# Mutating a nanobody against a putative quinol monooxygenase

The nanobody covers a patch of helices, strands and loops on a putative quinol monooxygenase from an unclassified Sphingomonas. All structures and binding changes here are computed, not measured.

Target: MRAKAEPRRAIRMYAKELSWRCAASLVLRTRPRVQVNKGNEAMAKVALLIEMNAKPGKEAEVEAFLAKEASLVAGEPGTLTWHAAKIEGETGVYRVFDTFVDEAARDAHLNGPAGQEFFDKAGELFSESKMSRLQVVAHK

Starting nanobody: EVKLVESGGGLVQPGGSLRLSCAASGSSEILAIMGWYRQTPGKQRDLVADIRGNRPRNYGDSVKGRFTISRDNTKNTVYLQMNSLKPEDTAVYYCYGITFGKTKYWGQGTQVTVSS

Modelled complex:
């Protein structure tokens, strides 16, 4: 068994997942997540936050592009979670938050097909784009 | 505000090599394209090479086969490997970068002098 220790992937994302994370009840149901040291779970160590503003009228194209990015990322072994979302109450404002097993995995993501596709297409879709490299300080 | 800083220029003999680098700092803004222009006194800046993400895009005709542009998408740093240098390559080399929103930034330039 992979450590479950969870749908390890999504559960390891911190802030954005907390509210639907009521899975705490799941893990407490029959036994504490008593984990004898399994030691083998992949843990998110680093992350990216991408902030993007769509050009006016490009919102549908942006969401199609983000769906394609998700499919490219699905082939990346060291990318643990990837989420693209839009800011509620604002038109055309998106955030992508991704977590990775280590810096090498994050570098592979940025230099791989998903990263290059972003550089290839984003100039037609976005008026602003920013990237923050993050160290994960907490997860569940 | 993005700031571009070049390094690696200098004096070199014909047939020699230099490697220029340019680092961007001061903002989390992504530079979609980075590249190099060069200028001799009294002339317009000429494109040397540019790169989108980590895929080279253009080279000036006079440098094809001798110069190689490269970039790591994890960094806002672009490199220009210049081989088989000629006196005609003598110029101030300027780094530039363009955001997805089409804002352009220029470095202050680094001198490359090819002479015996």
């Amino acid at each position: 068994m992979r450590a479950k220790a969870e749908p390890r992937r999504a559960i390891r994302m911190y802030a954005k997942e907390l509210s639907w994370r009521c899975a705490a009840s799941l893990v407490l149901r029959t036994r504490p997540r008593v984990q004898v040291n399994k030691g083998n779970e992949a843990m998110a160590k680093v992350a990216l936050l991408i902030e993007m503003n769509a050009k006016p009228g490009k919102e549908a194209e942006v969401e199609a592009f983000l769906a394609k990015e998700a499919s490219l990322v699905a082939g990346e072994p060291g990318t643990l979670t990837w989420h693209a979302a839009k800011i509620e109450g604002e038109t055309g404002v998106y955030r992508v938050f991704d977590t990775f097993v280590d810096e090498a995995a994050r570098d592979a993501h940025l230099n791989g097909p998903a990263g290059q596709e972003f550089f290839d297409k984003a100039g037609e879709l976005f008026s602003e784009s920013k990237m923050s490299r993050l160290q994960v300080v907490a997860h569940k | 505000e993005v700031k571009l800083v070049e390094s690696g220029g200098g004096l070199v003999q014909p047939g020699g090599s230099l490697r220029l680098s340019c680092a961007a700092s001061g903002s989390s803004e992504i530079l979609a394209i980075m590249g190099w222009y060069r200028q001799t006194p009294g002339k317009q800046r000429d494109l040397v090479a540019d790169i989108r993400g980590n895929r080279p895009r253009n080279y000036g005709d006079s440098v094809k086969g001798r110069f190689t542009i490269s970039r790591d998408n994890t960094k806002n740093t672009v490199y220009l490997q210049m081989n088989s240098l000629k006196p005609e390559d003598t110029a101030v080399y300027y780094c530039y970068g363009i955001t997805f929103g089409k804002t352009k930034y220029w470095g202050q330039g680094t001198q490359v002098t090819v002479s015996s």

Numbering is sequential along each chain, with no antibody scheme. Each candidate is built from, and compared with, the best design so far: the incumbent.

## 1. S28R

Problem: Binder Ser28, in CDR1, makes a backbone-to-backbone hydrogen bond with target Met131. Is predicted binding better after S28R, or not?

Solution: Better, yes, and this candidate becomes the incumbent. The pose shifts, and Arg28 keeps that bond while adding a salt bridge to target Glu51 and a hydrogen bond to Ser132. The long, positive side chain probably reaches partners that serine cannot.

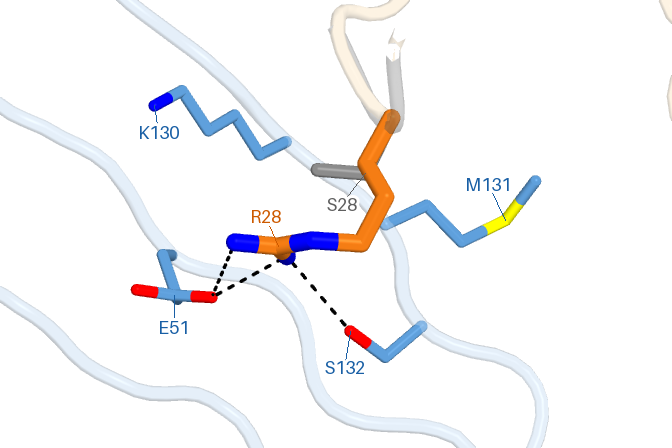
S28R near target Glu51, Lys130, Met131 and Ser132, with the old side chain gray, the new one orange and target residues blue. Dashes in these pictures mark polar contacts in a single prediction; a bond that most other predictions lack is treated as absent in the text.

## 2. G53P

Problem: Binder Gly53, in CDR2, grazes target Gln116 and Phe119. Would swapping the incumbent for G53P improve predicted binding?

Solution: No, a large setback. Pro53 only brushes target Phe119 and Asp120, and in the shifted pose binder Arg52 loses its contacts with Gln116 and Phe119. The loop may need a backbone shape that glycine allows and proline forbids.

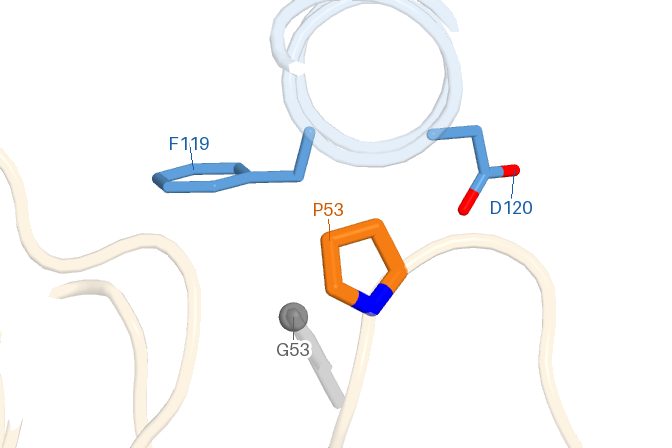
G53P near target Phe119 and Asp120, with the old binder overlaid on the new pose.

## 3. R52L

Problem: Binder Arg52, in CDR2, rests against target Phe119 and hydrogen-bonds through its backbone to Gln116. Is R52L predicted to help, hinder or neither?

Solution: Neither, really, so the incumbent stays. Leu52 makes only glancing contact with target Gln116, Phe119 and Asp120, which suggests that the arginine's contacts are dispensable.

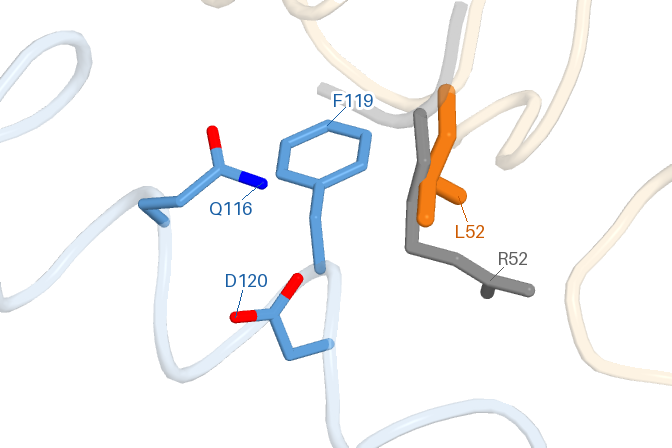
R52L near target Gln116, Phe119 and Asp120.

## 4. G101N

Problem: Binder Gly101, in CDR3, skims target Ser127. Which way does G101N move predicted binding?

Solution: Neither way. Asn101 settles against target Ser127, while binder Asn54 loses a hydrogen bond to target Asn111. A modest polar side chain seems to fit here without adding much.

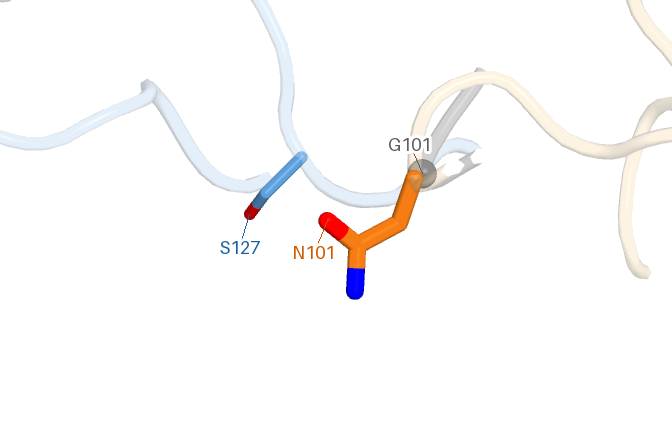
G101N near target Ser127.

## 5. R52S

Problem: Binder Arg52 still contacts target Gln116 and Phe119. Is modelled binding better after R52S?

Solution: Not better; essentially unchanged. Ser52 keeps the backbone bond to target Gln116 but gives up the packing against Phe119, again suggesting that the long side chain contributes little.

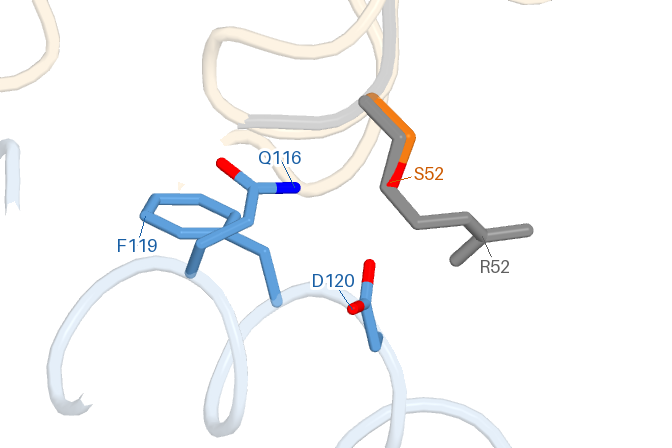
R52S near target Gln116, Phe119 and Asp120.

## 6. L31G

Problem: Binder Leu31, in CDR1, has only a faint contact with target Phe119. Would L31G be a predicted improvement on the incumbent?

Solution: No, a severe setback. Gly31 remains just as marginal to the target, but the pose shifts and binder Ile30 loses its backbone bond with target Ser129. Leucine may support the shape of CDR1.

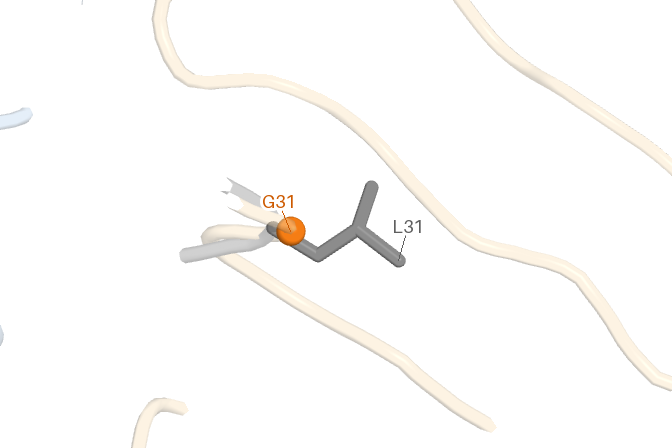
L31G, with no target residue close enough to draw.

## 7. G101S

Problem: Binder Gly101 lies just within reach of target Ser127. What is the computed verdict on G101S: help, hindrance or neither?

Solution: Neither. Ser101 touches target Ser127 as lightly as glycine does. Like asparagine, it appears to be tolerated without offering an advantage.

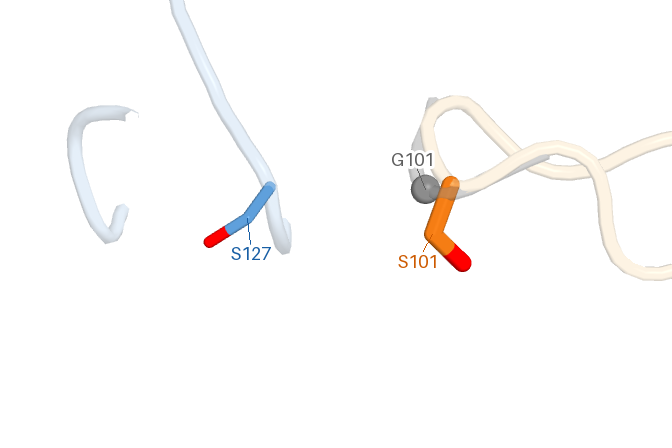
G101S near target Ser127.

## 8. L31Y

Problem: Binder Leu31 grazes target Phe119. In which direction does L31Y take predicted binding?

Solution: Downward. Tyr31 also only grazes target Phe119. Binder Ile30 gains contact with target Ile50, while binder Asn54 loses its bond to target Asn111. These contacts offer no clear explanation, but the ring may fit the loop less well than leucine.

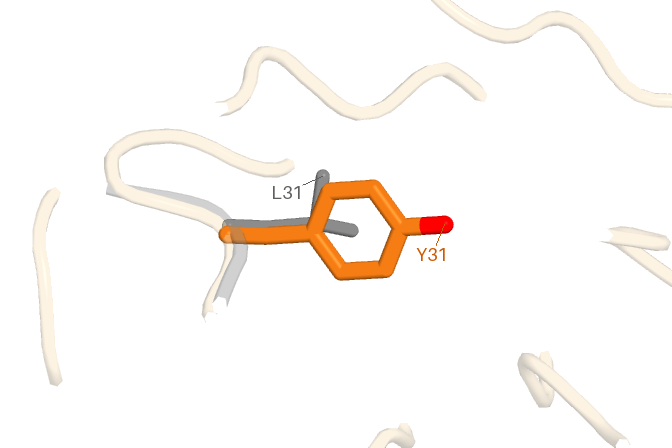
L31Y, with no target residue near enough to show.

## 9. R52G

Problem: R52G removes the binder side chain that lies against target Phe119, at a position whose backbone bonds to Gln116. Is predicted binding better?

Solution: No, about the same. Gly52 hardly meets target Phe119, and several hydrogen bonds around Leu110 and Asn111 disappear, while binder Asn73 gains one to target Arg133. With three different replacements tolerated, position 52 looks permissive.

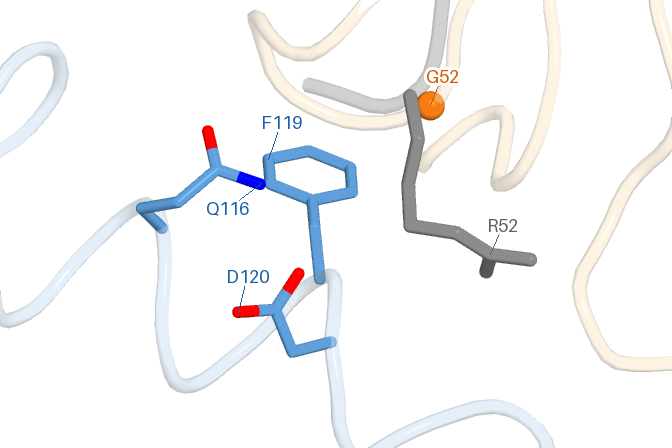
R52G near target Gln116, Phe119 and Asp120.

## 10. F100V

Problem: Binder Phe100, in CDR3, lies against target Phe118, Phe119, Ala122, Gly123 and Ser129. Would trading the incumbent for F100V improve modelled binding?

Solution: Yes, an improvement, and the new incumbent carries S28R and F100V. Val100 keeps target Phe118, Ala122 and Ser129, leaves Phe119 and Gly123, and gains Phe126. As the pose shifts, binder Glu29 meets target Lys130, although binder Lys102 nears the like-charged target Lys55. A compact hydrophobic group probably sits more comfortably in this largely nonpolar patch.

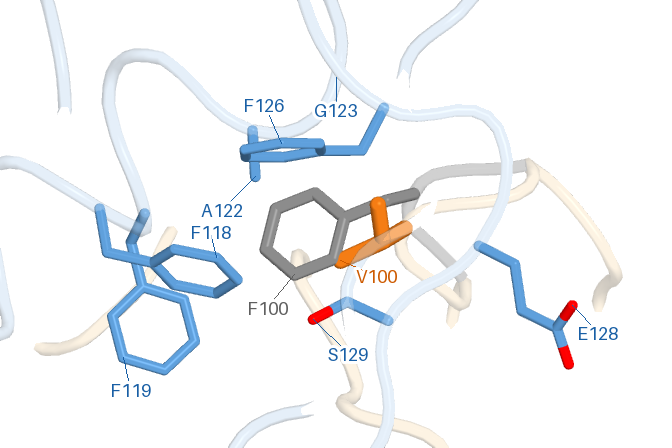
F100V among target Phe118, Phe119, Ala122, Gly123, Phe126, Glu128 and Ser129.

## 11. L31D

Problem: Binder Leu31 still makes only light contact with target Phe119. Is L31D expected to help binding, hinder it or neither?

Solution: A hindrance. Asp31 has no consistent target contact, and binder Val100 loses target Phe118 while gaining Glu128. Small, aromatic and charged replacements all fare worse, consistent with leucine positioning the residues around it.

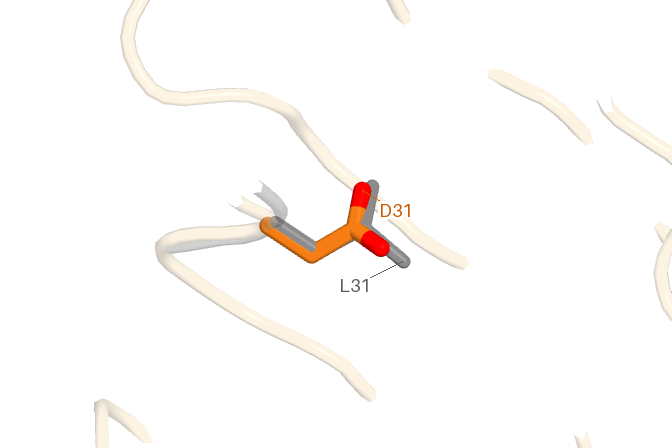
L31D, with the old binder overlaid on the new pose and no target residue close enough to draw.

## 12. R28F

Problem: Binder Arg28 pairs with target Glu51, hydrogen-bonds to Met131 and Ser132, and lies against Ser132 and the like-charged Lys130. Which way does predicted binding go with R28F?

Solution: It deteriorates. Phe28 retains only the backbone bond with target Met131. Arginine's advantage therefore seems to come from charge and hydrogen bonding, which bulk alone cannot replace.

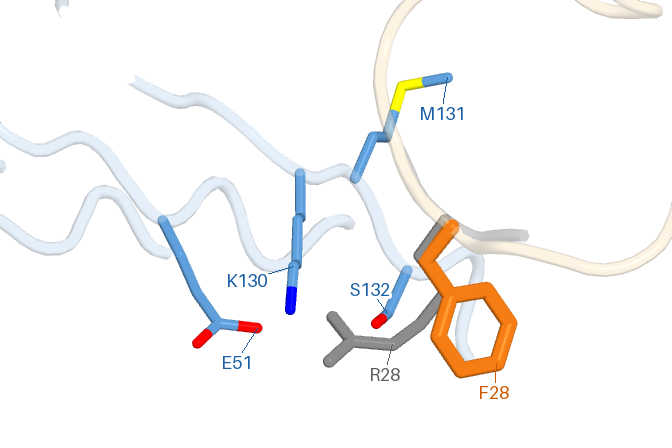
R28F near target Glu51, Lys130, Met131 and Ser132.

## 13. G53N

Problem: Binder Gly53 brushes target Gln116 and Phe119. Is computed binding better after G53N?

Solution: No, it is worse, even though Asn53 hydrogen-bonds to target Gln116 and Asp120 and rests against Phe119. Binder Arg52 loses its contacts, as with proline, and binder Asn54 loses its bond to the backbone of target Asn111. Since position 52 is forgiving, the cost may lie in a broader disturbance of CDR2.

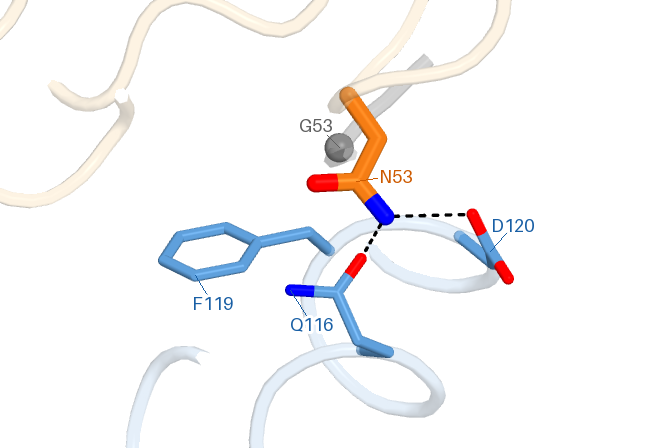
G53N near target Gln116, Phe119 and Asp120.

## 14. G101I

Problem: Binder Gly101, now beside Val100, skims target Ser127. Would adopting G101I improve predicted binding?

Solution: No, a major setback. Ile101 presses against target Glu128. Binder Glu29, Ile30 and Asp72 lose interactions with target Lys130, Ser129 and Asn111, respectively. A branched hydrophobic group may disrupt this polar edge, although serine and asparagine were tolerated on a different incumbent, with Phe100.

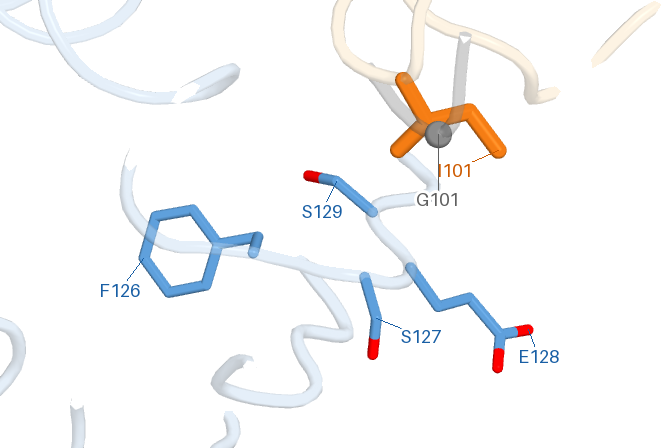
G101I near target Phe126, Ser127, Glu128 and Ser129.

## 15. N54R

Problem: Binder Asn54, in CDR2, hydrogen-bonds to the backbone of target Asn111, and through its own backbone to Gln116. Is N54R a predicted help, a hindrance or neither?

Solution: A help, and it becomes the incumbent. Arg54 keeps both bonds and also lies against target Asn111. No salt bridge appears, so the gain plausibly comes from the longer side chain's added packing.

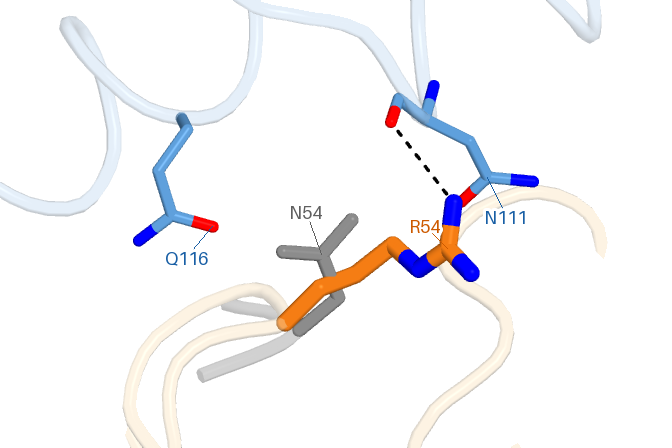
N54R near target Asn111 and Gln116.

## What this target wants from a binder

The best design carries S28R, F100V and N54R, and is predicted to bind far better than the starting nanobody.

Final nanobody: EVKLVESGGGLVQPGGSLRLSCAASGSREILAIMGWYRQTPGKQRDLVADIRGRRPRNYGDSVKGRFTISRDNTKNTVYLQMNSLKPEDTAVYYCYGITVGKTKYWGQGTQVTVSS

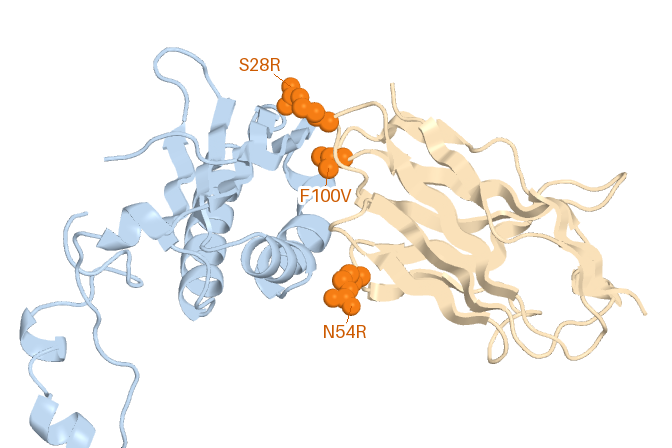
The final complex, with the target pale blue, the binder pale orange and the side chains that differ from the start as orange spheres.

The predictions favor a long, positive side chain at binder position 28, reaching target Glu51 and Ser132. They prefer compact, hydrophobic valine at 100, against target Phe118, Ala122 and Phe126, and arginine at 54, alongside target Asn111.

Other modelled contacts carry the interface but are untested by mutation. Binder Ile30 lies against target Phe118 and Phe119 and pairs its backbone with Ser129. Binder Arg55 forms a salt bridge with target Asp120, and the binder's framework residues Asp72, Asn73 and Thr74 together engage target Leu110, Asn111 and Arg133.

The predictions also favor keeping binder Leu31 and Gly53, despite their scant target contact. Binder position 52 tolerates varied side chains, and 101 accepts glycine or a small polar residue. They argue against phenylalanine at 28, isoleucine at 101, and assuming that extra contacts alone make a better design.